# Designing a minibinder against an invasion associated locus B family protein

The target is an invasion associated locus B family protein from *Methylocystis*.

Target sequence: MPRRHCPADVQVIVTFTKIPASPNAVIQIIAPLDTFLLEGARMKVDQDEIGKLPFFKCAPIGCAAEGPISDDVISKLLTGRNIIITIYIRPGEGLRHVLSLDGFADGYKALK

Starting binder: EREERLREIFELKLEVLKILRSSASSSSSKEFRVKVGGYDIEVFVFFQKKNGKANIIVIIKIKP

In silico complex, binder last:
Amino acid sequence: MPRRHCPADVQVIVTFTKIPASPNAVIQIIAPLDTFLLEGARMKVDQDEIGKLPFFKCAPIGCAAEGPISDDVISKLLTGRNIIITIYIRPGEGLRHVLSLDGFADGYKALK
Amino acid sequence: EREERLREIFELKLEVLKILRSSASSSSSKEFRVKVGGYDIEVFVFFQKKNGKANIIVIIKIKP
Repeated sequence: MPRRHCPADVQVIVTFTKIPASPNAVIQIIAPLDTFLLEGARMKVDQDEIGKLPFFKCAPIGCAAEGPISDDVISKLLTGRNIIITIYIRPGEGLRHVLSLDGFADGYKALK
Repeated sequence: EREERLREIFELKLEVLKILRSSASSSSSKEFRVKVGGYDIEVFVFFQKKNGKANIIVIIKIKP
């Protein structure tokens, strides 16, 4: 039986990066190494489809998909309940990961 | 130029995540500061565990 080389049972890491020279933020999704990459990662905030991110690189921590998000999407994140990330294990076979946005607004605003 | 900046930011994020992995902290949220590649970086992290599976939300601000 193979043991995981990553810490704990981490499924998905969602990173939001605020860049001082840009009005937009960048979202990054790190998915497990065995992810089917060609479908990308799908994103929803509650019931609102936000978009799809292409995977572009894998590292020991996981495979990364990344892209900019607009002020409109940020506003949805600040008032939303969940962000839902769908990553694929096979073509057309996606797994939904529901992440609570509880505390997101406080953390985002605290990082000026 | 844009591709170069995105790649640099990606590498900075990987370094931050390595630091998170090496800290033996088990807190449900934390905030800290780190310097990576000459950048001053503020980080807020919160962990969400459900059914033995963990997801992590990270908020990063990069200062010039």

All structures and outcomes here come from computation, not from experiment.

## The paired strand and neighboring helix

Round 1 makes the binder replacements I60E+K63S. In strand 3, I60 pairs with the target backbone at F16 and K18 and touches T15 and T17, while K63 grazes target P20. As a result of these replacements, predicted affinity increases, and both enter the working design. E60 keeps the old contacts and adds a hydrogen bond to target T17. An acid may suit this polar spot, though K63S could also contribute.

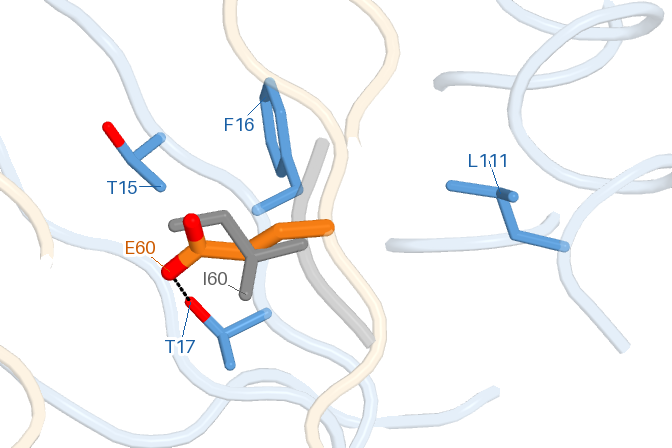
I60E beside target T15, F16 and T17, with the old side chain gray, the new one orange and target residues blue. These views use one predicted model apiece and draw its polar contacts as dashes; the description keeps to bonds found in a majority of the models.

Round 2 tries R21L+F46L+A54L+K61E. Helical R21 has no stable partner, F46 in strand 2 touches target G103, A54 pairs with target D9 and Q11, and K61 meets target K18, L111 and K112. Applied to this binder, the set yields tighter predicted binding and is kept. L21 reaches target C6 and I61, L46 adds target F104, and L54 rests against target D9 and V10. Added nonpolar contact probably helps, as may an acid beside the target lysines.

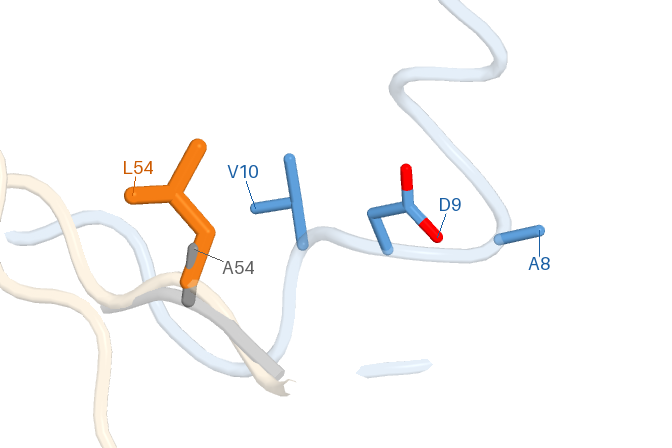
A54L beside target A8, D9 and V10.

Round 3 tries L17F+L54E+I56A+I59P. L17 touches target I30 and I61; in strand 3, L54 meets target D9 and V10, I56 target I13, and I59 target F104, G107, Y108 and L111. The set seems to diminish predicted affinity sharply and is dropped. No reliable bound structure emerges. Proline probably distorts the strand, while E54 and A56 offer less nonpolar surface.

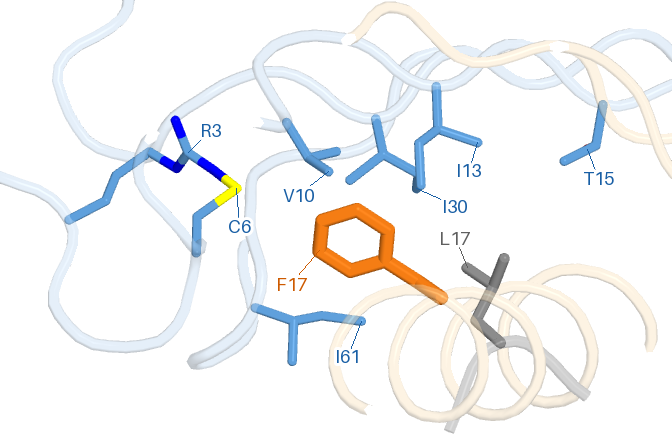
L17F among target I13, I30 and I61.

Round 4 tries L21D+E60Q. L21 lies against target C6 and I61, and E60 hydrogen-bonds to target T17. The expected effect is weaker binding, so neither is kept. Q60 preserves the contacts of E60, but D21 loses its partners, and binder K13 loses its salt bridge to target E66. Either a charge at the nonpolar patch or the missing acid at 60 could be responsible.

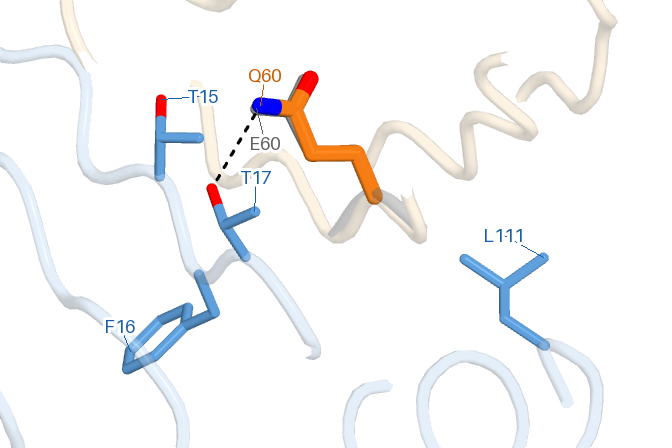
E60Q beside target T15, F16 and T17.

## The binder's sheet

Round 5 tries Q48E+I56P+V58I+E60Q. Q48 bonds to the backbone of target S100, while I56, V58 and E60 pair along the target strand from V12 to K18. As a result of the set, computed affinity decreases, and the working design stands. E48 loses its hydrogen bond. P56, lacking an amide hydrogen, no longer pairs with target V12, a plausible part of the cost.

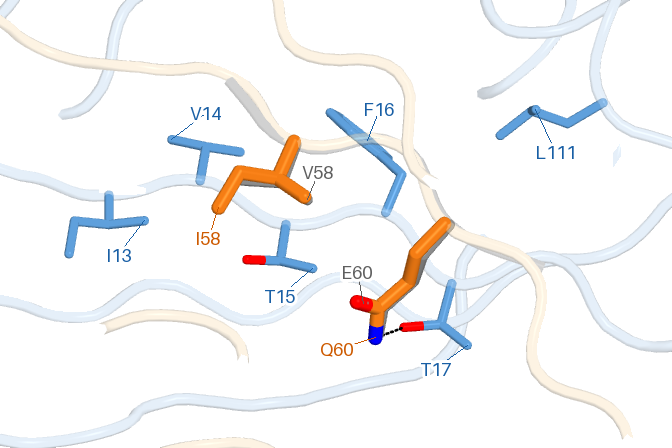
E60Q and V58I along target I13, T15 and T17.

Round 6 tries F44Y+K53M+L54M+I56T. F44 touches target G107, K53 target Q11 and I56 target I13, while L54 pairs with target D9 and Q11. These replacements yield a much looser binder in the model and are discarded. Y44 adds target L111 and T56 keeps its contacts, but M53 disengages and M54 loses its backbone pairing, suggesting that this end of the strand frays.

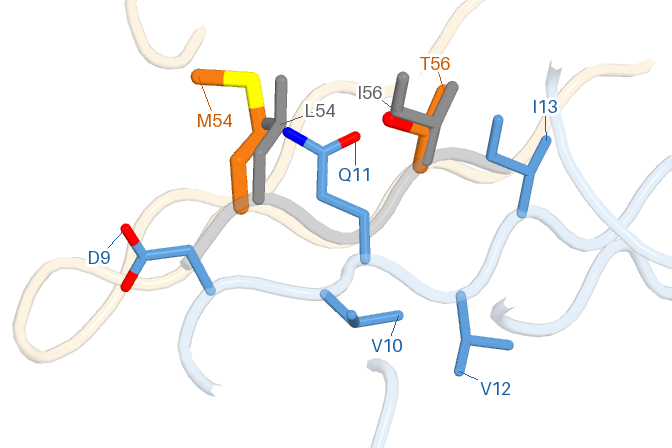
I56T and L54M along target D9 through I13.

Round 7 tries L14A+Q48N+I56N+I57L. L14 brushes target I61, Q48 bonds to target S100, I56 touches target I13, and I57 sits among target F16, L99 and F104. The combination seems to diminish modelled affinity greatly and is dropped. The binder cannot be placed reliably, perhaps because asparagine and leucine favor strands less than isoleucine does.

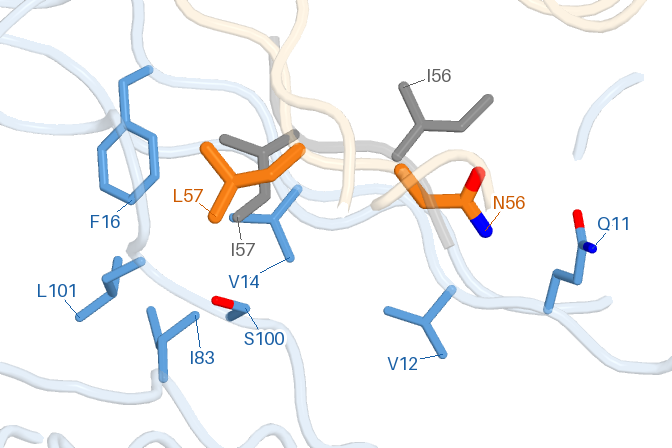
I57L and I56N near target V12, V14 and F16.

## The helix and the strands beside it

Round 8 tries E1Q+L20I, at the binder's N terminus and in its helix, where neither old residue has a lasting target contact. The predicted effect is stronger binding, and both are carried forward. Neither new residue engages the target, although binder L21 now reaches target P7. The contacts offer no direct explanation.

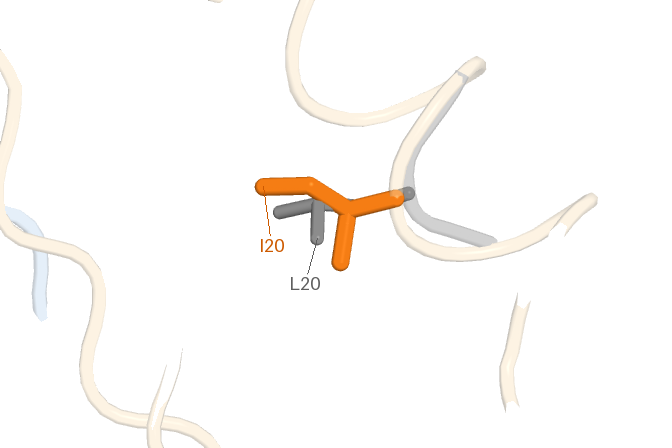
L20I, with no target residue near enough to draw.

Round 9 tries I9L+I57F+V58R+I62A. I9 currently has no stable partner; I57 touches target F16, L99 and F104, V58 target T15, and I62 target T17. As a result of the set, predicted affinity falls steeply, and it is rejected. No dependable complex is obtained. Larger side chains at 57 and 58 may crowd the paired strands.

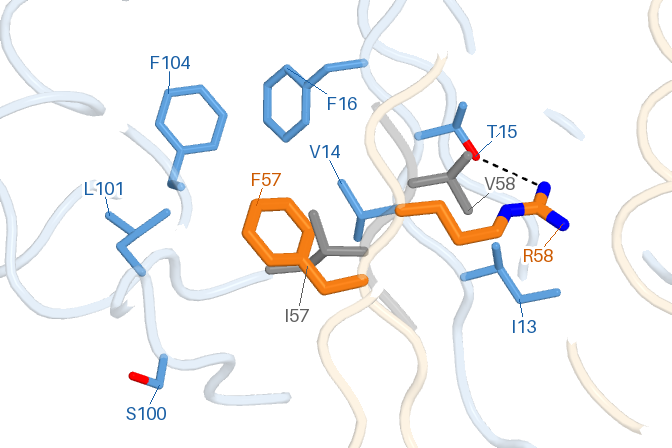
I57F and V58R near target T15, F16 and F104.

Round 10 tries L14E+F44M+E60P+E61V. L14 grazes target A59 and I61, F44 touches target G107, E60 pairs with target F16 and K18, and E61 meets target K18 and K112. Applied together, they yield a far looser predicted binder and are dropped. The bound arrangement is uncertain, but proline cannot donate a backbone hydrogen bond and probably interrupts the pairing.

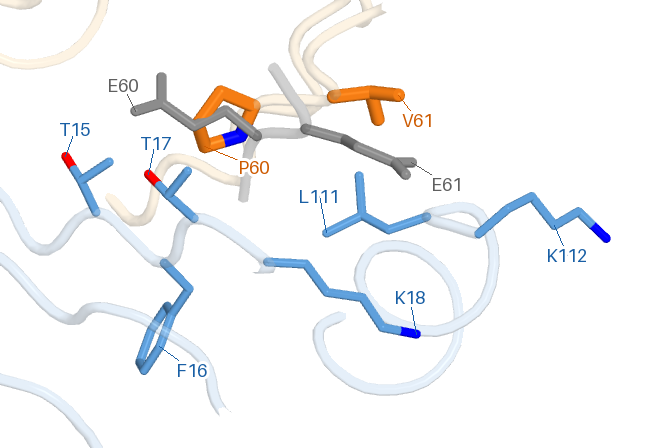
E60P and E61V near target F16, K18 and K112.

Round 11 tries R5I+I9L+K13Q+F44N. R5 and I9 lack stable partners, K13 bonds to target T17 and forms a salt bridge with target E66, and F44 touches target G107. The set seems to enhance computed affinity and joins the working design. I5, L9 and Q13 meet target I19, V26 and Q28, respectively, and N44 hydrogen-bonds to the backbone of target G107. Together these gains apparently outweigh the lost lysine interactions.

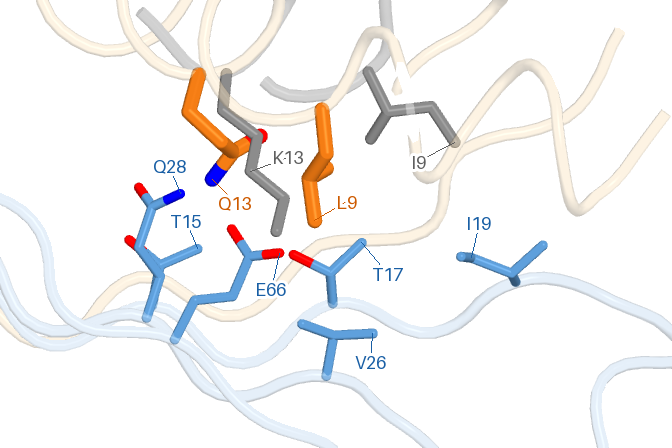
K13Q and I9L near target V26, Q28 and E66.

Round 12 tries L14I+E60D. L14 touches target A59, and E60 lies against target T15 and T17. The expected effect is binding neither stronger nor weaker, so the working design stands. I14 retains its contact. D60 gives up side-chain packing but keeps the charge and hydrogen bonds, which may matter more than length.

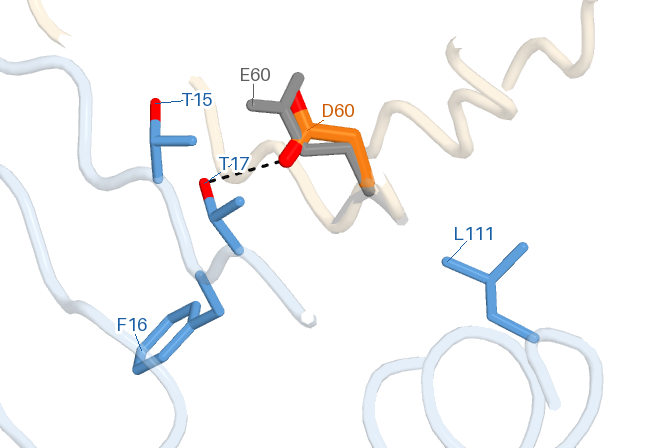
E60D beside target T15, F16 and T17.

## The center and rim of the interface

Round 13 tries L46Q+N55Y+I56L+V58F. L46 touches target G103 and F104, N55 target V12 and L99, I56 target I13, and V58 target T15. As a result of these replacements, modelled affinity drops sharply, and none is kept. The binder shifts: Y55 takes over pairing with target V12 and V14, and F58 reaches target F104, Y108 and L111, the partners of binder I59. The strand appears to slip by one residue, perhaps to bury the new phenylalanine.

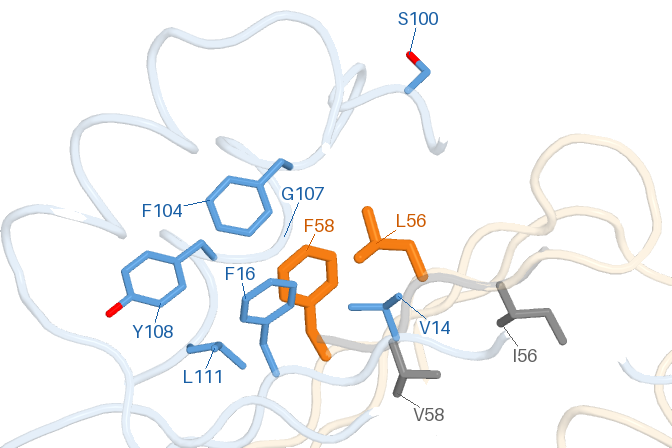
V58F and I56L near target V14, F16, F104 and Y108.

Round 14 tries R2I+E11R+E42S+Q48R. R2 touches target S22, E11 forms a salt bridge with target K57, E42 meets target L111, and Q48 meets target L99 and S100. The set yields a binder predicted to be about equivalent to the working design and is not adopted. I2 adds target A21 and R48 bonds to the backbone of target D102, but the salt bridge disappears and S42 makes only faint contact. Gains and losses plausibly cancel.

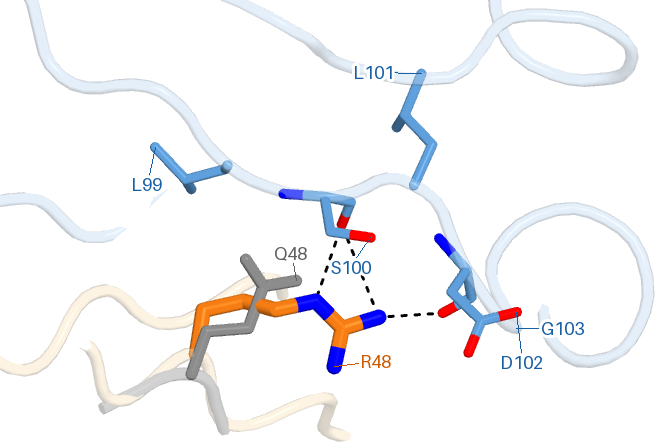
Q48R beside target L99, S100 and D102.

Round 15 tries F10L+K53R+E60K+I62F. F10 nestles among target F56, K57, A59 and A64, K53 touches target Q11, and E60 and I62 meet target T17. The set seems to diminish predicted affinity severely and is discarded. Pairing at 60 and 62 survives, but L10 retains only target K57, and binder E11 loses its salt bridge. A less well seated helix and the reversed charge at 60 may both contribute.

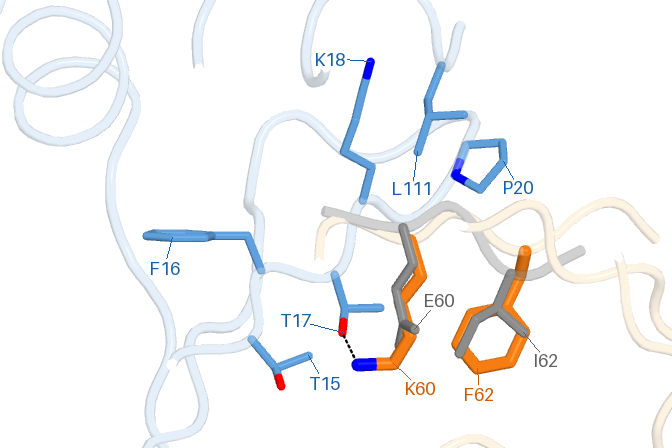
E60K and I62F near target T17, K18 and P20.

Round 16 tries L54R+E60K. L54 rests on target D9 and V10, and E60 hydrogen-bonds to target T17. The predicted effect is weaker binding, and the working design stands. The old contacts persist and R54 even adds a salt bridge to target D9, so contacts alone do not explain the loss. Positive charge near target K18 may be unfavorable.

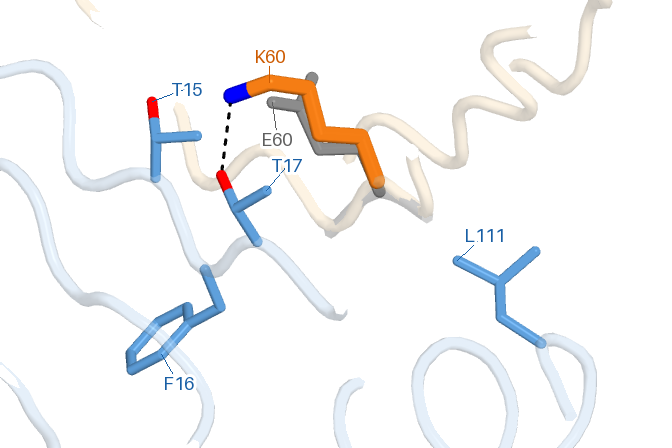
E60K beside target T15, T17 and L111.

## The whole interface

The best design carries the replacements from rounds 1, 2, 8 and 11 and is predicted to bind far better than the starting binder.

Final binder: QREEILRELFELQLEVLKIILSSASSSSSKEFRVKVGGYDIEVNVLFQKKNGKLNIIVIEEISP

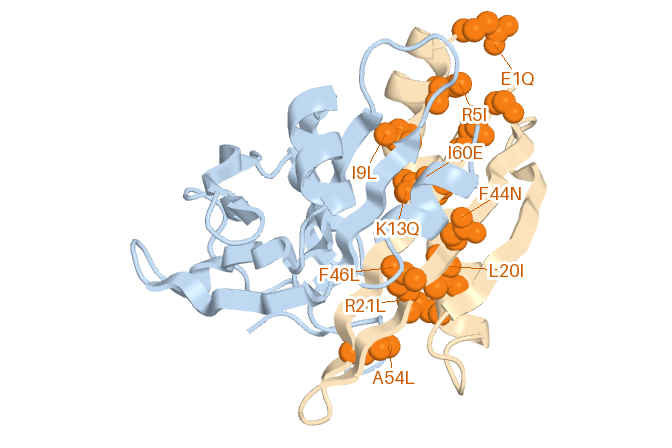
The final complex, with the target pale blue, the binder pale orange and side chains that differ from the start as orange spheres.

The predictions favor an unbroken binder strand whose positions 54, 56, 58, 60 and 62 pair with the target backbone from D9 to K18. Because replacements come in groups, individual preferences remain inferences. Leucine suits 54, and β-branched nonpolar residues suit 56 through 59, with I57 and I59 facing the target's hydrophobic surface around F16, F104 and Y108. Acids are favored at 60 and 61, near target T17, K18 and K112.

In the binder's helix, the predictions favor aromatic F10 and nonpolar residues at 5, 9, 17 and 21. In strand 2, they favor leucine at 46 and side chains at 44 and 48 that hydrogen-bond to the target backbone. They disfavor proline in the paired strand, small or polar residues at 56, bulky residues at 58, lysine at 60 and charge at 21.